# A nanobody against Cmr5, swap by swap

The target was the CRISPR type III-B/RAMP module-associated protein Cmr5 from Marinobacterium, possibly one domain of it, and the binder was a nanobody.

Target sequence: MSPRKSVETASRQQTIAQQRAGFALKKVLAVTPDKETANRFKAYANSLPAMIQTNGIGQALAFAKMKGNGRGPEASAWLALYKAVSEWLTTGERGIWPAQQDVMEAIVAGDQYQYQRAHAEAQALLSWIKQFARAEIAGDSHE

Starting nanobody: EVQLVESGGGVVQPGGSLRLSCVASRIDVETNIMAWYRQTPGNQRDWLATIFEGDYTVYADSVKGRFTVSRDNAKNTVYLQMNSLRPEDTALYYCRDILRGYWGQGTLVTVSS

Structure prediction before any mutation:
Amino acid sequence: MSPRKSVETASRQQTIAQQRAGFALKKVLAVTPDKETANRFKAYANSLPAMIQTNGIGQALAFAKMKGNGRGPEASAWLALYKAVSEWLTTGERGIWPAQQDVMEAIVAGDQYQYQRAHAEAQALLSWIKQFARAEIAGDSHE
Amino acid sequence: EVQLVESGGGVVQPGGSLRLSCVASRIDVETNIMAWYRQTPGNQRDWLATIFEGDYTVYADSVKGRFTVSRDNAKNTVYLQMNSLRPEDTALYYCRDILRGYWGQGTLVTVSS
């Protein structure tokens, strides 16, 4: 910790919570050009948190990765969602596994504390992804 | 009723600078996620920059390093400082409250030699 810098610039370092919201926004914006992919991404972002809660993060992400293996808007959407979570957990400056390239490899090698943190971080990230997907990915009006 | 009113657009030469303002009413820019977008004719609005609570900011790659989003909470105003302007920055610029979906009316920026 750098005490003088922390005192002089309260909140000078961006918190992981701030970075999480910004990361989520950019990932949602990345899928918006393809309406079919974006609509599926929005639906899957709503579903994945429950899958993580019920089946655990490892099984839920393995499912998302498997569904993302293929072609078409459904596969593209699953892959985008999987990669968003994987990148957040492995390559961000404050990632749980900053030396890993892919979350599935990291989960296999990680310990119980890393797994619990990954579960919490994935849920927190997906909460922002859901909100920004609702805001940025327009559905048709229901008259 | 929430209103977002952009201003500060105008005509500027390439390489020039402009500062856009977005005055908000009935929402608090300090605690809301505020963003700038722009739109050219026939295209979708493009996201440019977002400012989060605590002054955390994120930028689109196309404007990073040239544009800066900021706010003045006492004036309930969000700013977009645009430097090193290019002809491709010519557009109608919008302020938005992202999560609530409110848009301003837009302010026109023209960059021409």
């Amino acid at each position: 910790m750098s005490p003088r810098k922390s005192v002089e610039t309260a909140s000078r370092q961006q918190t992981i919570a701030q970075q999480r919201a910004g990361f989520a926004l950019k990932k949602v914006l990345a899928v918006t050009p393809d309406k079919e992919t974006a609509n599926r991404f929005k639906a899957y972002a709503n579903s994945l948190p429950a899958m993580i809660q019920t089946n655990g993060i490892g099984q839920a992400l393995a499912f998302a990765k498997m569904k993302g293996n293929g072609r078409g808007p459904e596969a593209s959407a699953w892959l985008a969602l999987y990669k968003a979570v994987s990148e957040w957990l492995t390559t961000g400056e404050r990632g749980i596994w900053p030396a890993q390239q892919d979350v599935m490899e990291a989960i296999v090698a990680g310990d119980q504390y890393q797994y619990q943190r990954a579960h919490a971080e994935a849920q927190a990230l997906l909460s922002w992804i859901k909100q920004f997907a609702r805001a940025e990915i327009a559905g048709d009006s229901h008259e | 009723e929430v209103q977002l009113v952009e201003s500060g657009g105008g005509v500027v030469q390439p390489g020039g600078s402009l500062r856009l303002s977005c005055v908000a009413s009935r929402i608090d820019v300090e605690t809301n996620i505020m963003a700038w977008y722009r739109q050219t004719p026939g295209n979708q609005r493009d996201w440019l920059a977002t400012i989060f609570e605590g002054d955390y900011t994120v930028y689109a790659d196309s404007v990073k390093g040239r544009f800066t989003v900021s706010r003045d909470n006492a004036k309930n105003t969000v700013y977009l400082q645009m430097n090193s302007l290019r002809p491709e920055d010519t557009a109608l610029y919008y302020c938005r409250d992202i999560l609530r979906g409110y848009w301003g009316q837009g302010t026109l920026v023209t960059v021409s030699s």

Residues are numbered sequentially, without an antibody numbering scheme. All structures and outcomes here came from computed models of the complex, and none was measured.

The starting design sat against two mostly helical stretches of the target. On the first, binder CDR2 residues Thr50, Phe52 and Tyr56 and framework Trp47 covered target residues from Gln14 to Leu29. The binder's Glu53 and Tyr59 made backbone hydrogen bonds to target Gln18 and Lys26, respectively. On the second, binder Ile33 in CDR1 and Ile98 and Leu99 in CDR3 gathered around target Phe132, while binder Tyr37 and Arg96 engaged target Glu136. Each candidate was built on, and compared with, the best design so far, called the working design.

Candidate 1. Y56R+Y59R was predicted to destabilize the complex severely. Binder Tyr56 had rested against target Gln14, Gln18 and Gln19, and binder Tyr59 had made its backbone hydrogen bond to target Lys26. With two arginines, no reliable pose emerged. Extra positive charge near that lysine may have been unfavorable, but the swaps could not be judged separately.

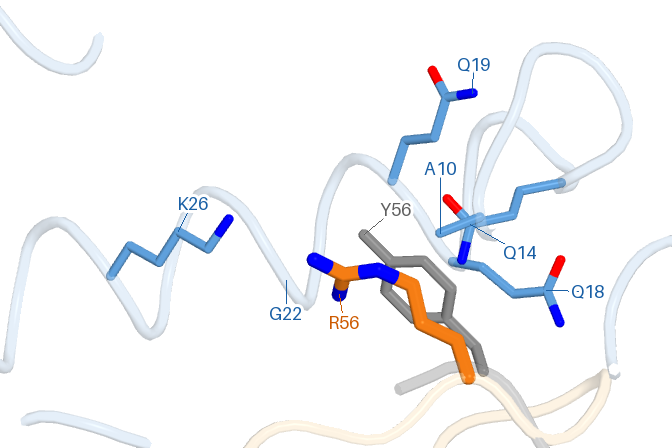
Y56R near target Gln14, Gln18 and Gln19, with the old side chain gray, the new one orange and target residues blue. The close-ups each come from a single predicted structure, whose polar contacts are dashed; a bond that most other predictions lack is treated as absent in the text.

Candidate 2. V58I, in CDR2, was predicted to bind better. Valine had only grazed target Gly22, Leu25 and Lys26, whereas isoleucine packed against Gly22 and Lys26. Its extra carbon probably filled space over the helix, where glycine leaves room. Although binder Trp47 and Ile98 lost their packing on target Leu25, this became the working design.

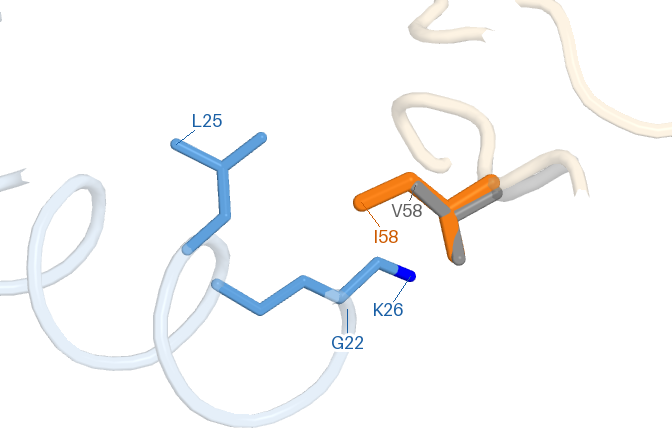
V58I beside target Gly22, Leu25 and Lys26.

Candidate 3. With G54N, the nanobody was predicted to bind much worse. Both residues merely brushed target Gln18, so the contacts offered no explanation. Glycine adopts backbone angles that other residues find costly, and the CDR2 turn may have needed that freedom.

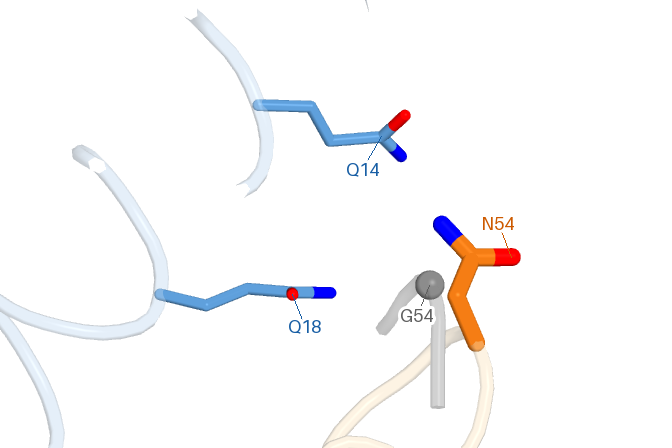
G54N near target Gln14 and Gln18.

Candidate 4. D28N+N32R was predicted to stabilize the complex. Neither CDR1 position touched the target steadily, before or after. An effect on loop shape or overall charge was possible, but the contacts did not account for the gain, and neither swap was tried alone. Both joined Ile58 in the working design.

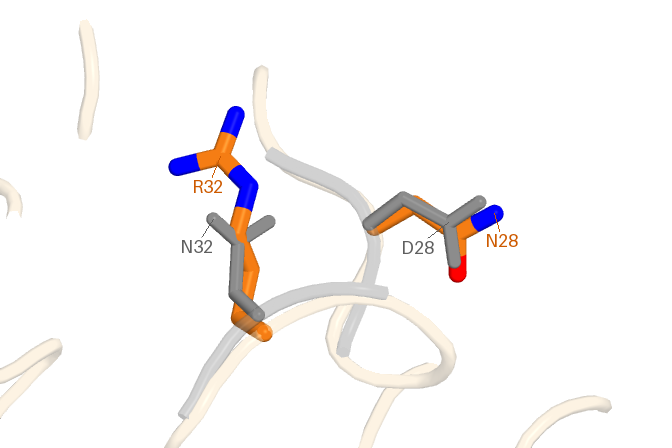
D28N+N32R, with no target residue close enough to be drawn.

Candidate 5. I33L+I98W was predicted to bind far worse. Binder Ile33 had packed against target Trp128 and Phe132, and binder Ile98 against Phe132. The variant could not be placed with confidence. Both replacements were hydrophobic, so altered branching or added bulk may have spoiled the fit.

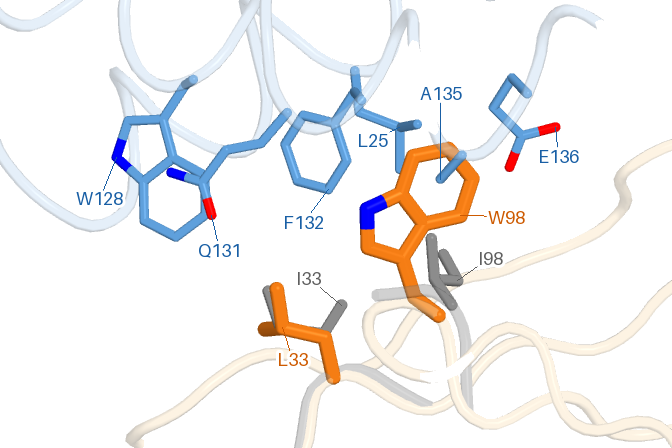
I33L+I98W laid onto the earlier design's pose, near target Leu25, Trp128 and Phe132.

Candidate 6. I33W alone was predicted to destabilize the complex greatly. Isoleucine's packing against target Trp128 and Phe132 gave way to a model with no dependable pose. These aromatic target residues seemed to suit a compact aliphatic partner, perhaps leaving too little room for an indole ring.

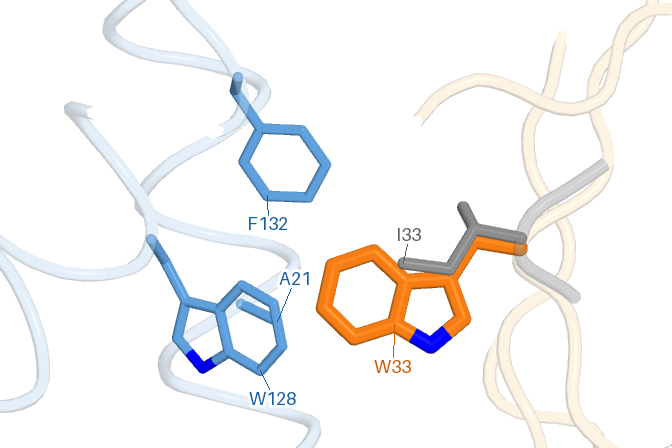
I33W near target Ala21, Trp128 and Phe132.

Candidate 7. For T50P+Y56D, the prediction was much worse binding. The nanobody took a different pose. Binder Thr50 had packed on target Leu25, but proline only skimmed Leu29. Binder position 56 left target Gln14 and Gln18, and its aspartate formed a salt bridge with Lys26. Proline may have distorted the strand, or the lost ring may have released CDR2, and the new charge pair did not compensate.

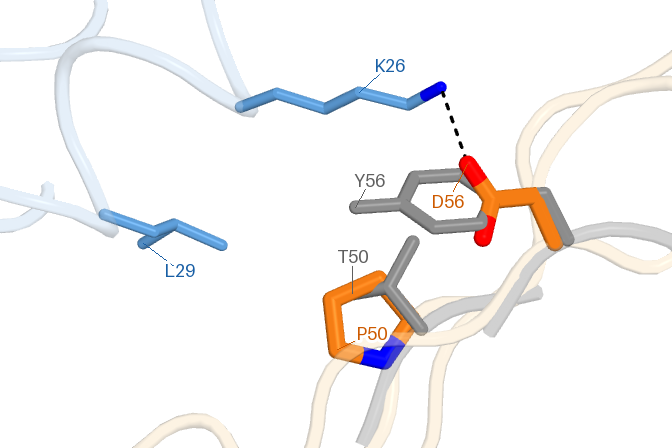
T50P+Y56D near target Lys26 and Leu29, with the old binder laid onto the new pose.

Candidate 8. G54H was predicted to bind worse. Like glycine, histidine made only glancing contact with target Gln18. The larger histidine cost less than asparagine had, so bulk alone was a poor explanation. Both results were compatible with a turn that preferred glycine.

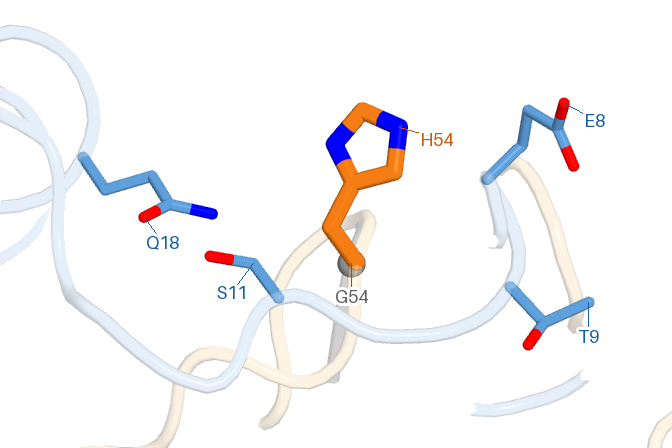
G54H near target Glu8, Thr9, Ser11 and Gln18.

Candidate 9. R96M was predicted to destabilize the complex sharply. Binder Arg96 had formed a salt bridge with target Glu136 and a hydrogen bond to the backbone of target Ala135. Methionine, uncharged and unable to donate a side-chain hydrogen bond, kept no steady contact. This single swap pointed to the arginine as a polar anchor.

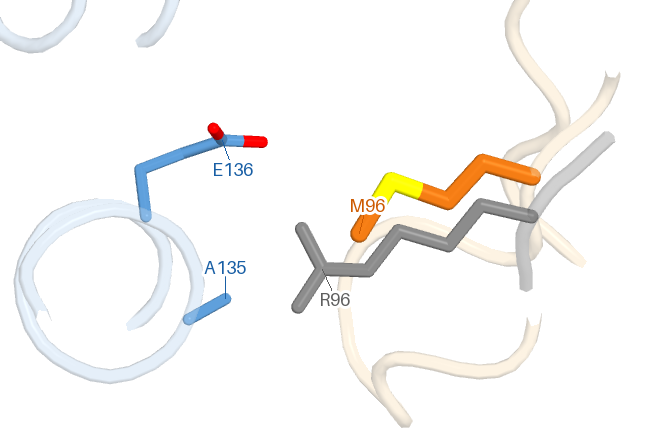
R96M beside target Ala135 and Glu136.

Candidate 10. Y56F+I58T was predicted to bind far worse. Binder Phe56 preserved the packing on target Gln14 and Gln18. Binder Ile58 had by now packed on target Gly22, Leu25 and Lys26, but the smaller, more polar threonine only grazed Gly22 and Lys26. Binder Trp47 regained target Leu25. Poorer filling at 58 was a plausible cause, though the missing tyrosine hydroxyl could also have mattered.

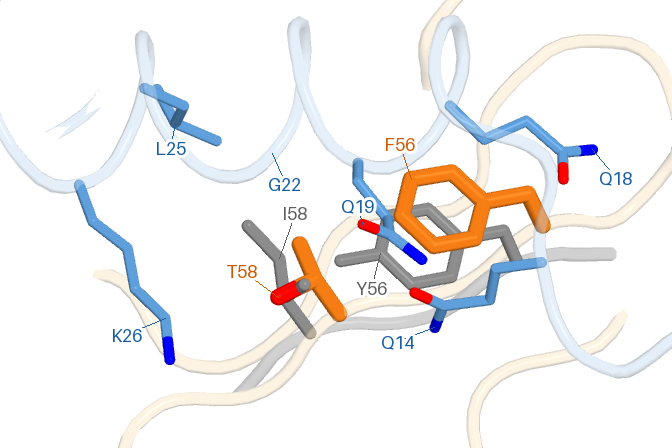
Y56F+I58T near target Gln14, Gln18, Gly22, Leu25 and Lys26.

Candidate 11. Y56F+L99V was predicted to destabilize the complex substantially. Binder Phe56 kept target Gln14 and Gln18 and added Gln19. Binder Leu99 had packed against target Gln131 and Phe132, whereas the shorter valine hardly reached them or Trp128. Lost reach could explain the result, but Y56F, shared with the previous candidate, remained a suspect.

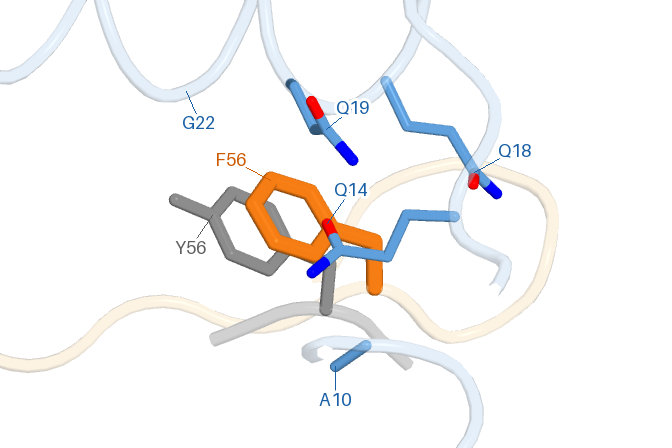
Y56F beside target Gln14, Gln18 and Gln19.

Candidate 12. With E53T+Y56E, binding was predicted to be much worse. Binder position 53 lost its backbone hydrogen bond to target Gln18, and at 56 glutamate kept Gln18 but lost Gln14. Since backbone bonds depend on loop geometry, CDR2 may have shifted, though either swap could have been responsible.

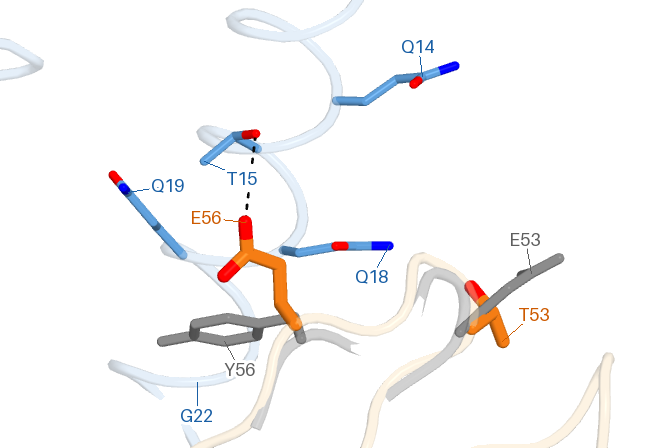
E53T+Y56E near target Gln14, Gln18 and Gln19.

Candidate 13. T50H was predicted to destabilize the complex severely. Binder Thr50 had nestled against target Leu25, and histidine left the pose unresolved. Together with the proline variant, this suggested a tight site that accommodated a small side chain better than a ring.

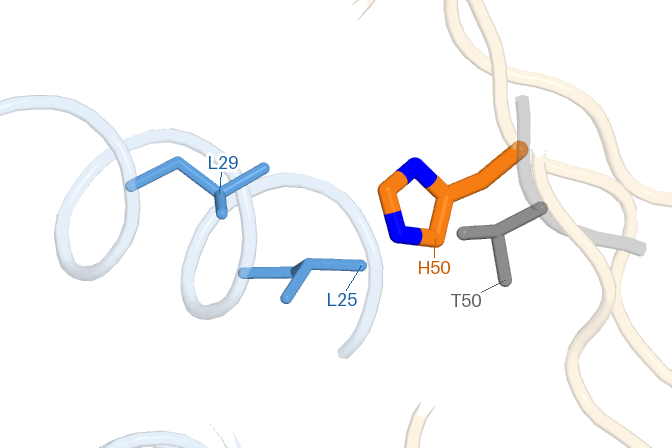
T50H near target Leu25 and Leu29.

Candidate 14. Y56R+I98F was predicted to bind far worse. Binder Tyr56 had lain against target Gln14 and Gln18, and binder Ile98 against target Phe132, but the variant yielded no trustworthy pose. Arginine at 56 and an aromatic ring at 98 had each appeared in an earlier unfavorable pair, yet neither was ever isolated.

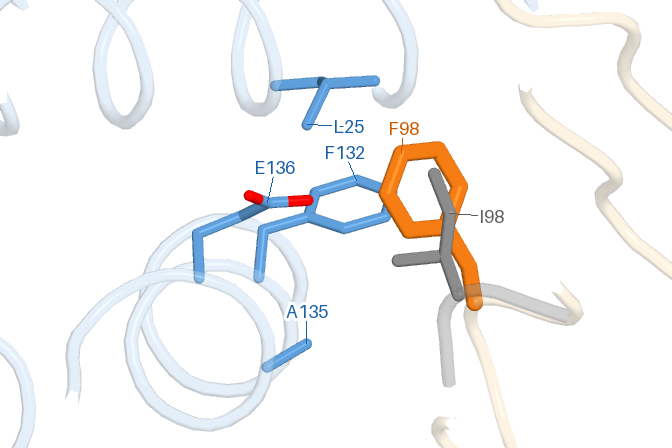
I98F laid onto the earlier design's pose, near target Leu25, Phe132, Ala135 and Glu136.

Candidate 15. I58Q was predicted to bind worse. Glutamine still packed on target Gly22 and Lys26 and added a hydrogen bond to the Gly22 backbone, but lost Leu25. Burying an amide means stripping away its water, which one hydrogen bond may not repay. Alongside valine and threonine, it suggested that this spot favored both reach and nonpolar character.

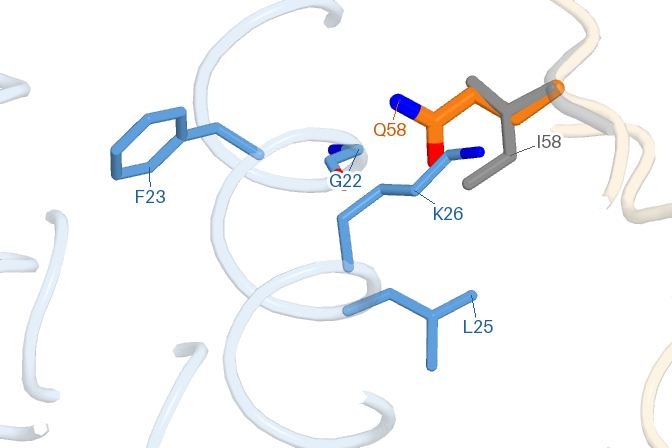
I58Q beside target Gly22, Leu25 and Lys26.

The best design overall was candidate 4, carrying D28N+N32R+V58I. It was predicted to bind far better than the starting nanobody, with moderate confidence in the modelled interface.

Final nanobody: EVQLVESGGGVVQPGGSLRLSCVASRINVETRIMAWYRQTPGNQRDWLATIFEGDYTIYADSVKGRFTVSRDNAKNTVYLQMNSLRPEDTALYYCRDILRGYWGQGTLVTVSS

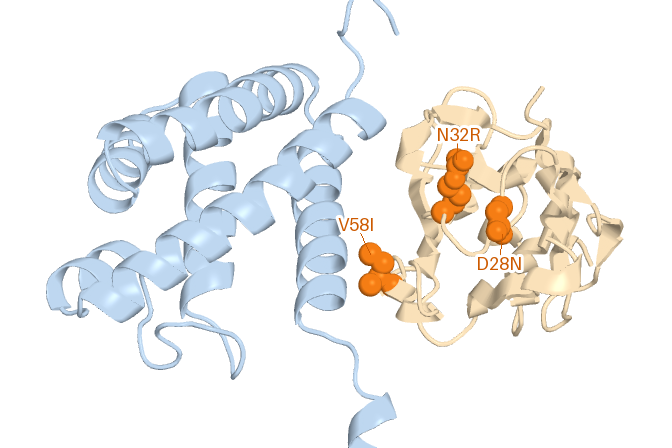
The whole final complex, with the target pale blue, the binder pale orange and side chains that differ from the start as orange spheres.

Against this target, the predictions favored close nonpolar fit backed by a polar anchor. Single swaps gave the clearest support for binder Arg96 facing target Ala135 and Glu136, isoleucine at 58 over target Gly22, Leu25 and Lys26, compact Ile33 against target Trp128 and Phe132, small Thr50 against target Leu25, and glycine at 54.

Paired swaps argued less directly for keeping binder Glu53 and Tyr56 by target Gln18, Tyr59 by target Lys26, and Ile98 and Leu99 around target Phe132. Binder Asn28 and Arg32 were favored together, for reasons unknown. Binder Tyr37, Trp47 and Phe52 also carried contacts but were never varied.

The predictions disfavored rings at binder positions 33 and 50, polar residues at 58 and loss of the arginine at 96. More tentatively, they disfavored aromatics at 98, a shorter side chain at 99 and replacing the tyrosine at 56.